# Side-chain replacements in a minibinder for an Actinomycetes methyltransferase domain-containing protein

The target was a methyltransferase domain-containing protein from Actinomycetes.

Target sequence: MLTELRRPLPGVRALSGSAEAIPLPDSSVDAVLAGNAMHWFDMAVAGLEIARVLAPGGILAGLWNVMDDGVEWVSGLARVSGSAAIGPRDTPASWRAATADMHLPKNGVPARFGSPAQAEFPHGQRRTADSLVATLATRAGLLGMPEQERKATLGRIRAFLASRPETARGEFTLPMQTGVLRVRRL

Starting binder: MTREEARELVREALGDSIDLSEAMIDYLAEAMVELPEPVVRLGRIKRDADGRPPFEMMRVELS

Here is the predicted structure of the unmutated complex.
Amino acid sequence: MLTELRRPLPGVRALSGSAEAIPLPDSSVDAVLAGNAMHWFDMAVAGLEIARVLAPGGILAGLWNVMDDGVEWVSGLARVSGSAAIGPRDTPASWRAATADMHLPKNGVPARFGSPAQAEFPHGQRRTADSLVATLATRAGLLGMPEQERKATLGRIRAFLASRPETARGEFTLPMQTGVLRVRRL
Amino acid sequence: MTREEARELVREALGDSIDLSEAMIDYLAEAMVELPEPVVRLGRIKRDADGRPPFEMMRVELS
């Protein structure tokens, strides 16, 4: 009875490696989970490597936190920020389009994947205007701008947030969704 | 593995990399319930002091 009521937590081992060279044997795991990570991988290589380590019938799940631009003020923020700060993979509709084909091996190789499934799960992040601006300022599109253009963009973002009752004072909830790409290894 | 084991694996594997909701946890756990082998996390990259993102993997073994 007591052992059934208190399940042991799973053991965790950190391994050194990359998605393109996973230090695990063929067919040695049943699931690969990647949070806010797969857009950094060279998926032409990593897709094969992930398929290699997965056992047949195993799953790959890629997950991304995206801003819910179905909420009006978030849509306004996206317009003011431009694609440099809130890019094509940072909203639910554009996330679905960007992750529809992650170059996963589908044909012509023994270790391959079936059809991907996509789902979104809403949640909120607690933010201040300052913390949200700080996050957006670290986006690659903004970091790559000429300095004067970057300052102007951040100024517009800050002015927008100050202009909205949802974000002008204190803490607020940034509406988010977690996008999940789930696919089975065949 | 059991459903509750699968839910805990999802929390442990992703809790510092992605925002979790109970519905998202259930969605992944349901797909994992019948899986007998360990789970590997290919983690979110947190930039370290030198600006290079560390790669993190978790191998989760059932006890």

All structures and effects described here were predicted computationally, and binding was never measured.

## The first helix and the N-terminus

The first candidate, E8R in the binder's first helix, ranked about level with the starting design, which remained the current lead. Glutamate and arginine both rested against target L9, suggesting that this contact was indifferent to charge.

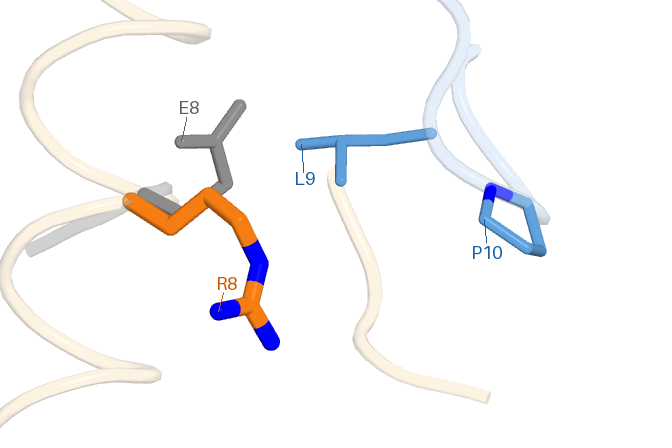
E8R beside target L9 and P10, with the old side chain in gray, the new one in orange and target residues in blue. Each close-up shows one of several predicted models, with close polar atoms joined by dashes; the text counts only contacts that most of the models share.

Near the binder's N-terminus, T2S made no appreciable difference and was not kept. Neither threonine nor serine held a lasting contact with the target, so the lost methyl group had no evident role at the interface.

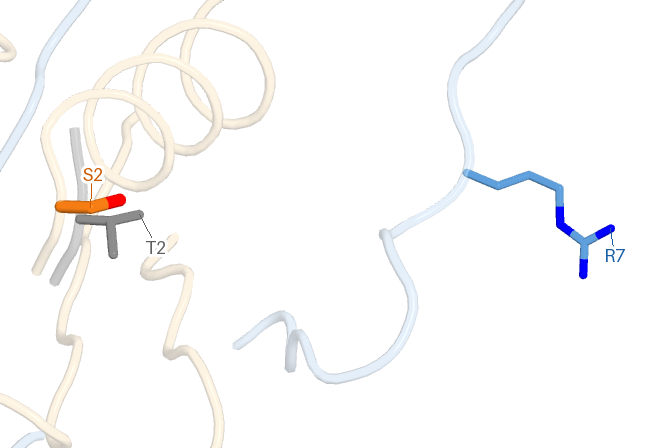
T2S, shown with target R7.

## The second helix, the first strand and the loops

Y27I in the second helix, paired with F55L in the loop before the second strand, ranked far worse and was discarded. Binder Y27 had lain across target A119, F121, V180 and R182, a surface suited to a broad aromatic ring, while binder F55 had only grazed target G17. The candidate could not be placed reliably on the target, so its contacts were unknown, and neither replacement could be blamed alone.

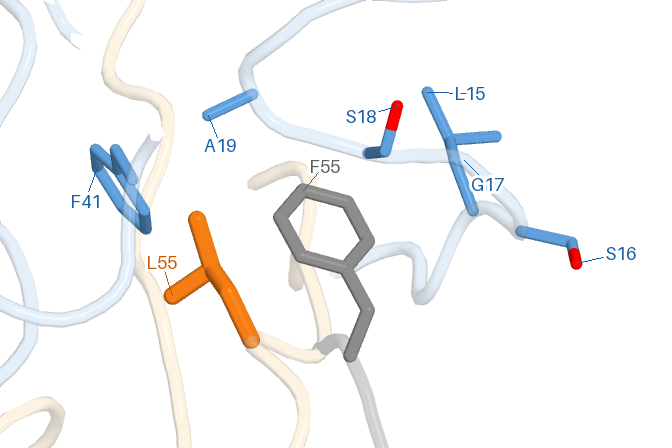
F55L, with the candidate superimposed on the earlier pose, near target L15, S16, G17, S18, A19 and F41.

G43L, in the first strand, was expected to help and became the current lead. Glycine had scarcely reached target A37. In a shifted pose, leucine settled among target I22, L24 and V32, and its backbone hydrogen-bonded to those of target A31 and L33. The gain could have come from the added hydrophobic contact, the new alignment of the strands, or both.

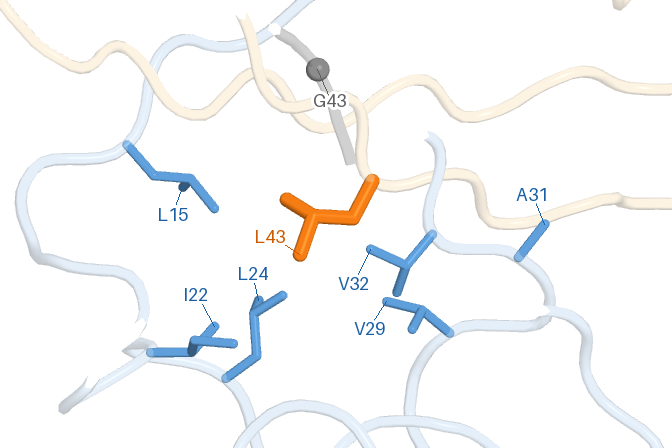
G43L, with the old binder superimposed on the new pose, among target L15, I22, L24, V29, A31 and V32.

Adding V40K, in the loop just before that strand, ranked better again, and the replacement was carried forward. Valine had only brushed target D30, whereas lysine formed a backbone-mediated hydrogen bond with it. A positive residue plausibly suited this acidic neighborhood better than a hydrophobic one, although no salt bridge appeared.

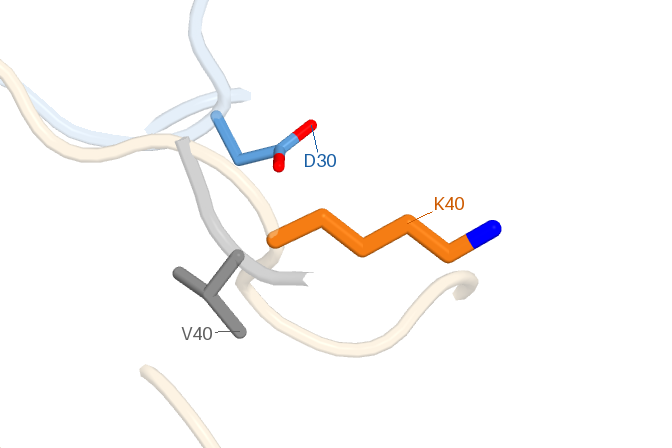
V40K next to target D30.

The reversal L43G ranked worse than the current lead, so leucine stayed. The pose shifted again: position 43 left its hydrophobic site and its backbone partners, binder K40 lost its bond to target D30, and binder R44 paired with the backbone of target R13 and L15. In this background, leucine appeared to hold the strand in the favored register.

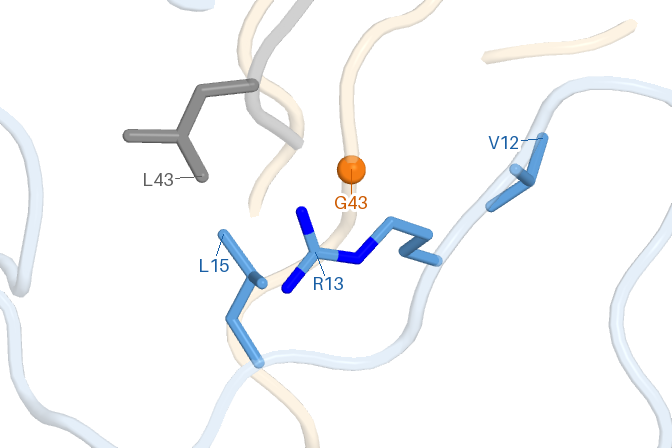
L43G, with the old binder overlaid on the new pose, near target V12, R13 and L15.

The next candidate combined M32V in the second helix with R41E in the first strand; it ranked about the same and was set aside. Position 32 remained at the margin of target I59. Like arginine, glutamate at 41 lay against target V29 and paired with the backbone of target D30, which probably explained why the charge could be reversed.

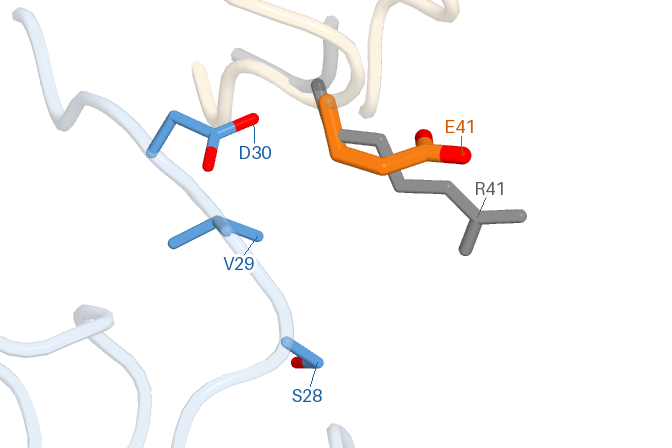
R41E alongside target S28, V29 and D30.

K40R was expected neither to help nor to hurt, and lysine was retained. Arginine preserved both the positive charge and the hydrogen bond to target D30, making the two residues apparently interchangeable in this loop.

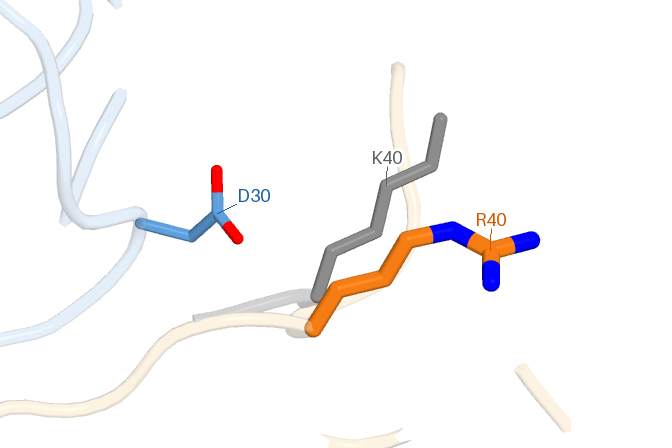
K40R next to target D30.

## The end of the second helix and the following loop

With A31E in the second helix, the ranking hardly moved and the current lead stood. Alanine had touched target R182; glutamate also reached target I59 and formed salt bridges with target R182 and R184. Binder Y27, however, lost its hydrogen bond to target R182. That loss, or the cost of stripping water from charged groups, may have offset the new interactions.

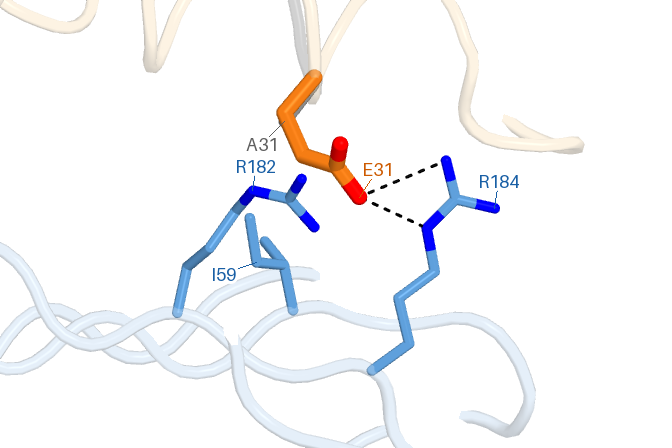
A31E facing target I59, R182 and R184.

The loop replacement L35E likewise ranked on a par with the current lead and was not adopted. Leucine had leaned on target I59, whereas glutamate lay against target G57 and G58, close to the like charge of target D30. New contacts from binder A31, M32 and P36 may have compensated for any repulsion.

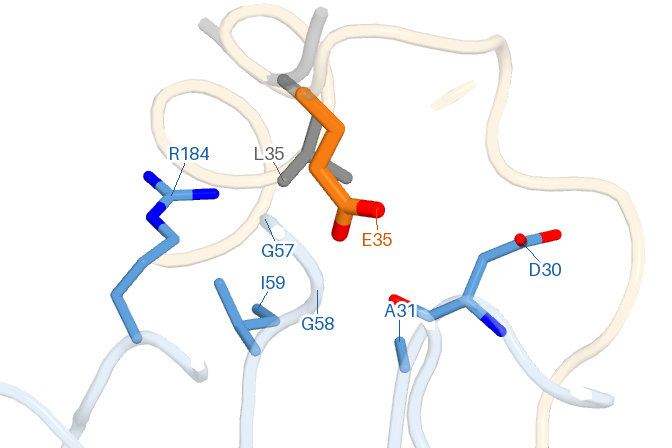
L35E among target D30, A31, G57, G58, I59 and R184.

## The strands and their flanking contacts

Together, M57V and R59E in the second strand ranked better and gave a new lead. Valine kept methionine's backbone pairing with target R13 and its contact with target L24, and added target L15. Glutamate at 59 formed a backbone hydrogen bond with target G11, which arginine had simply rested against. Valine's preference for strands and the removal of a positive charge near target R13 were both plausible contributors, but their effects were not separated.

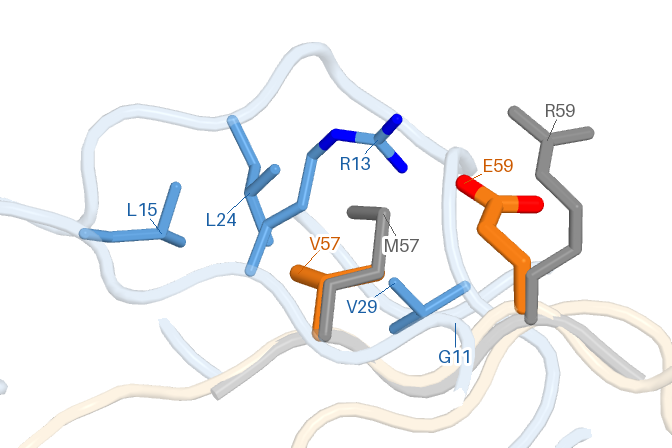
M57V and R59E with target G11, R13, L15, L24 and V29.

A candidate carrying M32L in the second helix and L43G in the first strand also ranked better, and both replacements were kept. Position 32 exchanged target L33 for target I59. Glycine gave up leucine's contacts with target I22, L24, V29 and V32, but this time retained the backbone bonds to target A31 and L33. Binder F55 lay against part of the same hydrophobic site, and binder I18 gained target N65 and T178. The contrast with the earlier reversal suggested that strand register mattered more than the side chain at 43, although neither replacement could be credited alone.

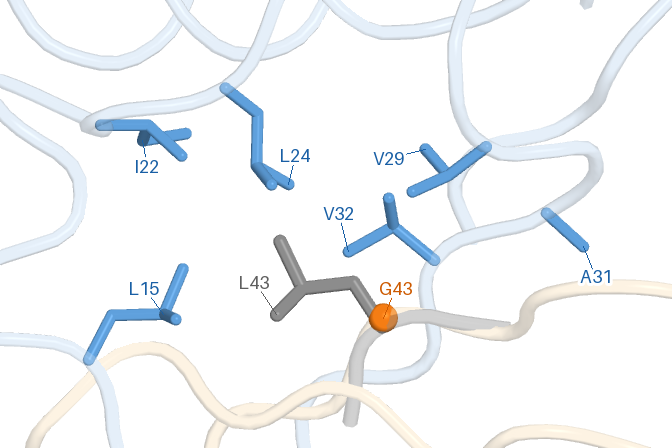
L43G among target L15, I22, L24, V29, A31 and V32.

Combining E8Q in the first helix with R47M, in the loop after the first strand, left the ranking essentially unchanged, and neither was retained. Glutamine gave up a salt bridge with target R7. Methionine lost arginine's contact with target N36, but still touched target W40 and paired with the backbone of target G35. The two charges therefore seemed dispensable, at least when removed together.

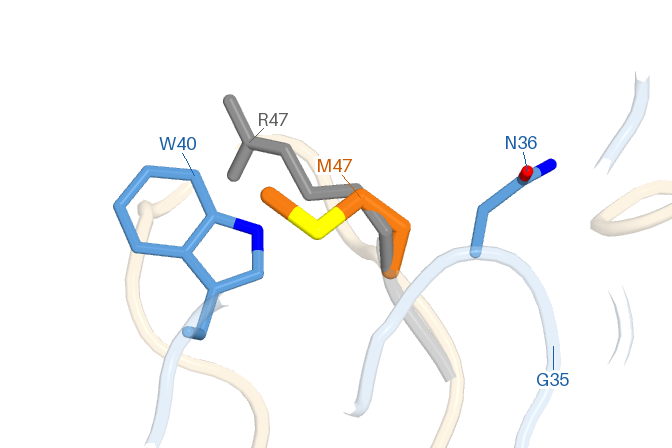
R47M beside target G35, N36 and W40.

## The target surface around F121 and H123

D19N, in the loop between the helices, together with R44W in the first strand, was expected to hurt greatly and was rejected. Aspartate had hydrogen-bonded to target H123 and Q125; asparagine lost the bond to H123 while keeping its backbone-mediated links to target N65 and T178. At 44, arginine's contact with target V12 gave way to tryptophan against target L33 and G35, and binder I18 and L28 lost contacts elsewhere. The missing carboxylate, the bulky indole or both could have been responsible.

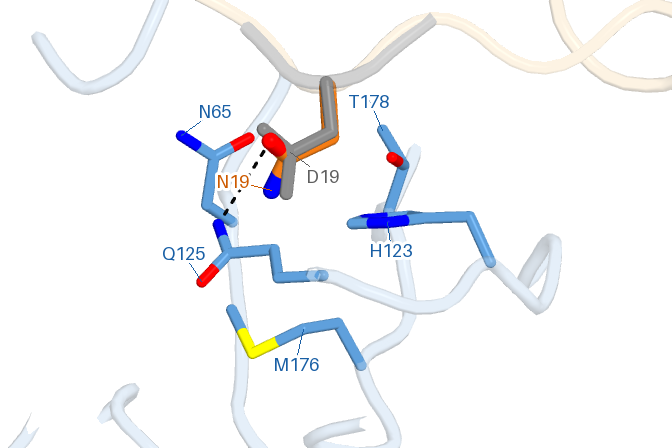
D19N with target N65, H123, Q125, M176 and T178.

Y27G in the second helix with M58L in the second strand ranked worse, leaving the current lead in place. Glycine kept only a glancing contact with target R182, where tyrosine had also covered target A119, F121 and V180. Leucine at 58 met target V12 just as methionine had. Loss of the ring, perhaps compounded by glycine's poor fit to helices, was the likelier cause, though it was not tested alone.

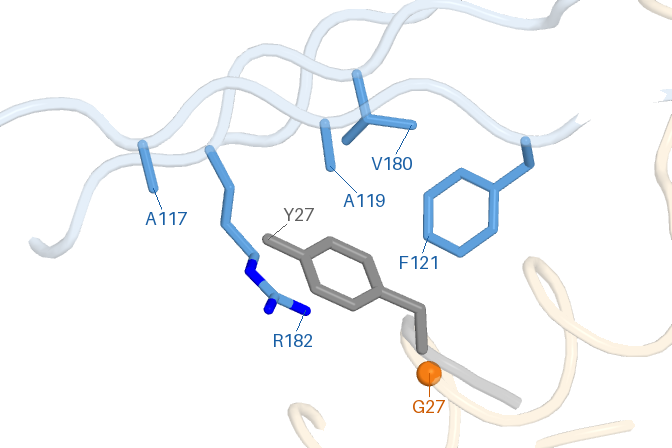
Y27G opposite target A117, A119, F121, V180 and R182.

## What the target asks of a binder

The best design overall carried M32L, V40K, M57V and R59E, with glycine restored at 43. It ranked far better than the start, and its interface was predicted with confidence.

Its sequence: MTREEARELVREALGDSIDLSEAMIDYLAEALVELPEPVKRLGRIKRDADGRPPFEVMEVELS

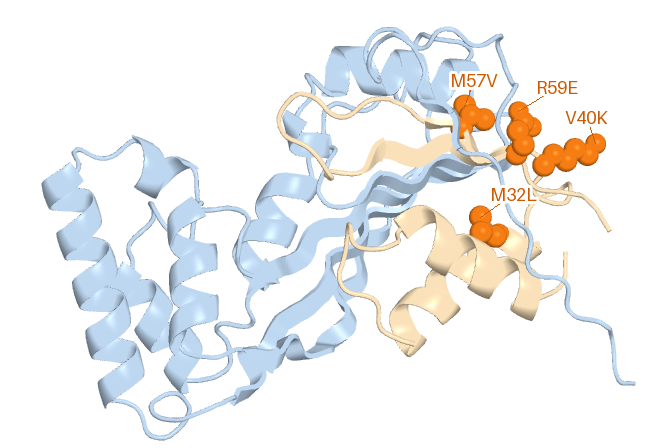
The whole final complex, with the target in pale blue, the binder in pale orange and side chains that differ from the start as orange spheres.

The predictions favored a binder whose strands paired with the target's backbone, with position 43 bonded to target A31 and L33 and position 57 to target R13. Leucine or glycine served at 43, provided that this register held. Lysine or arginine suited position 40 beside target D30, and valine at 57 with glutamate at 59 was favored as a pair.

In the modelled complex, hydrophobic binder residues L14, I18, M24 and L28 gathered around target L63, though none was varied. The favored designs also kept an aromatic tyrosine at 27 over target F121 and V180, and an aspartate at 19 toward target H123 and Q125. Extra charge at 31 or 35 brought no predicted benefit. The changes to avoid were those that let the first strand slip out of register and, on the evidence of paired replacements only, removing the rings at 27 and 55 or neutralizing 19 while placing tryptophan at 44.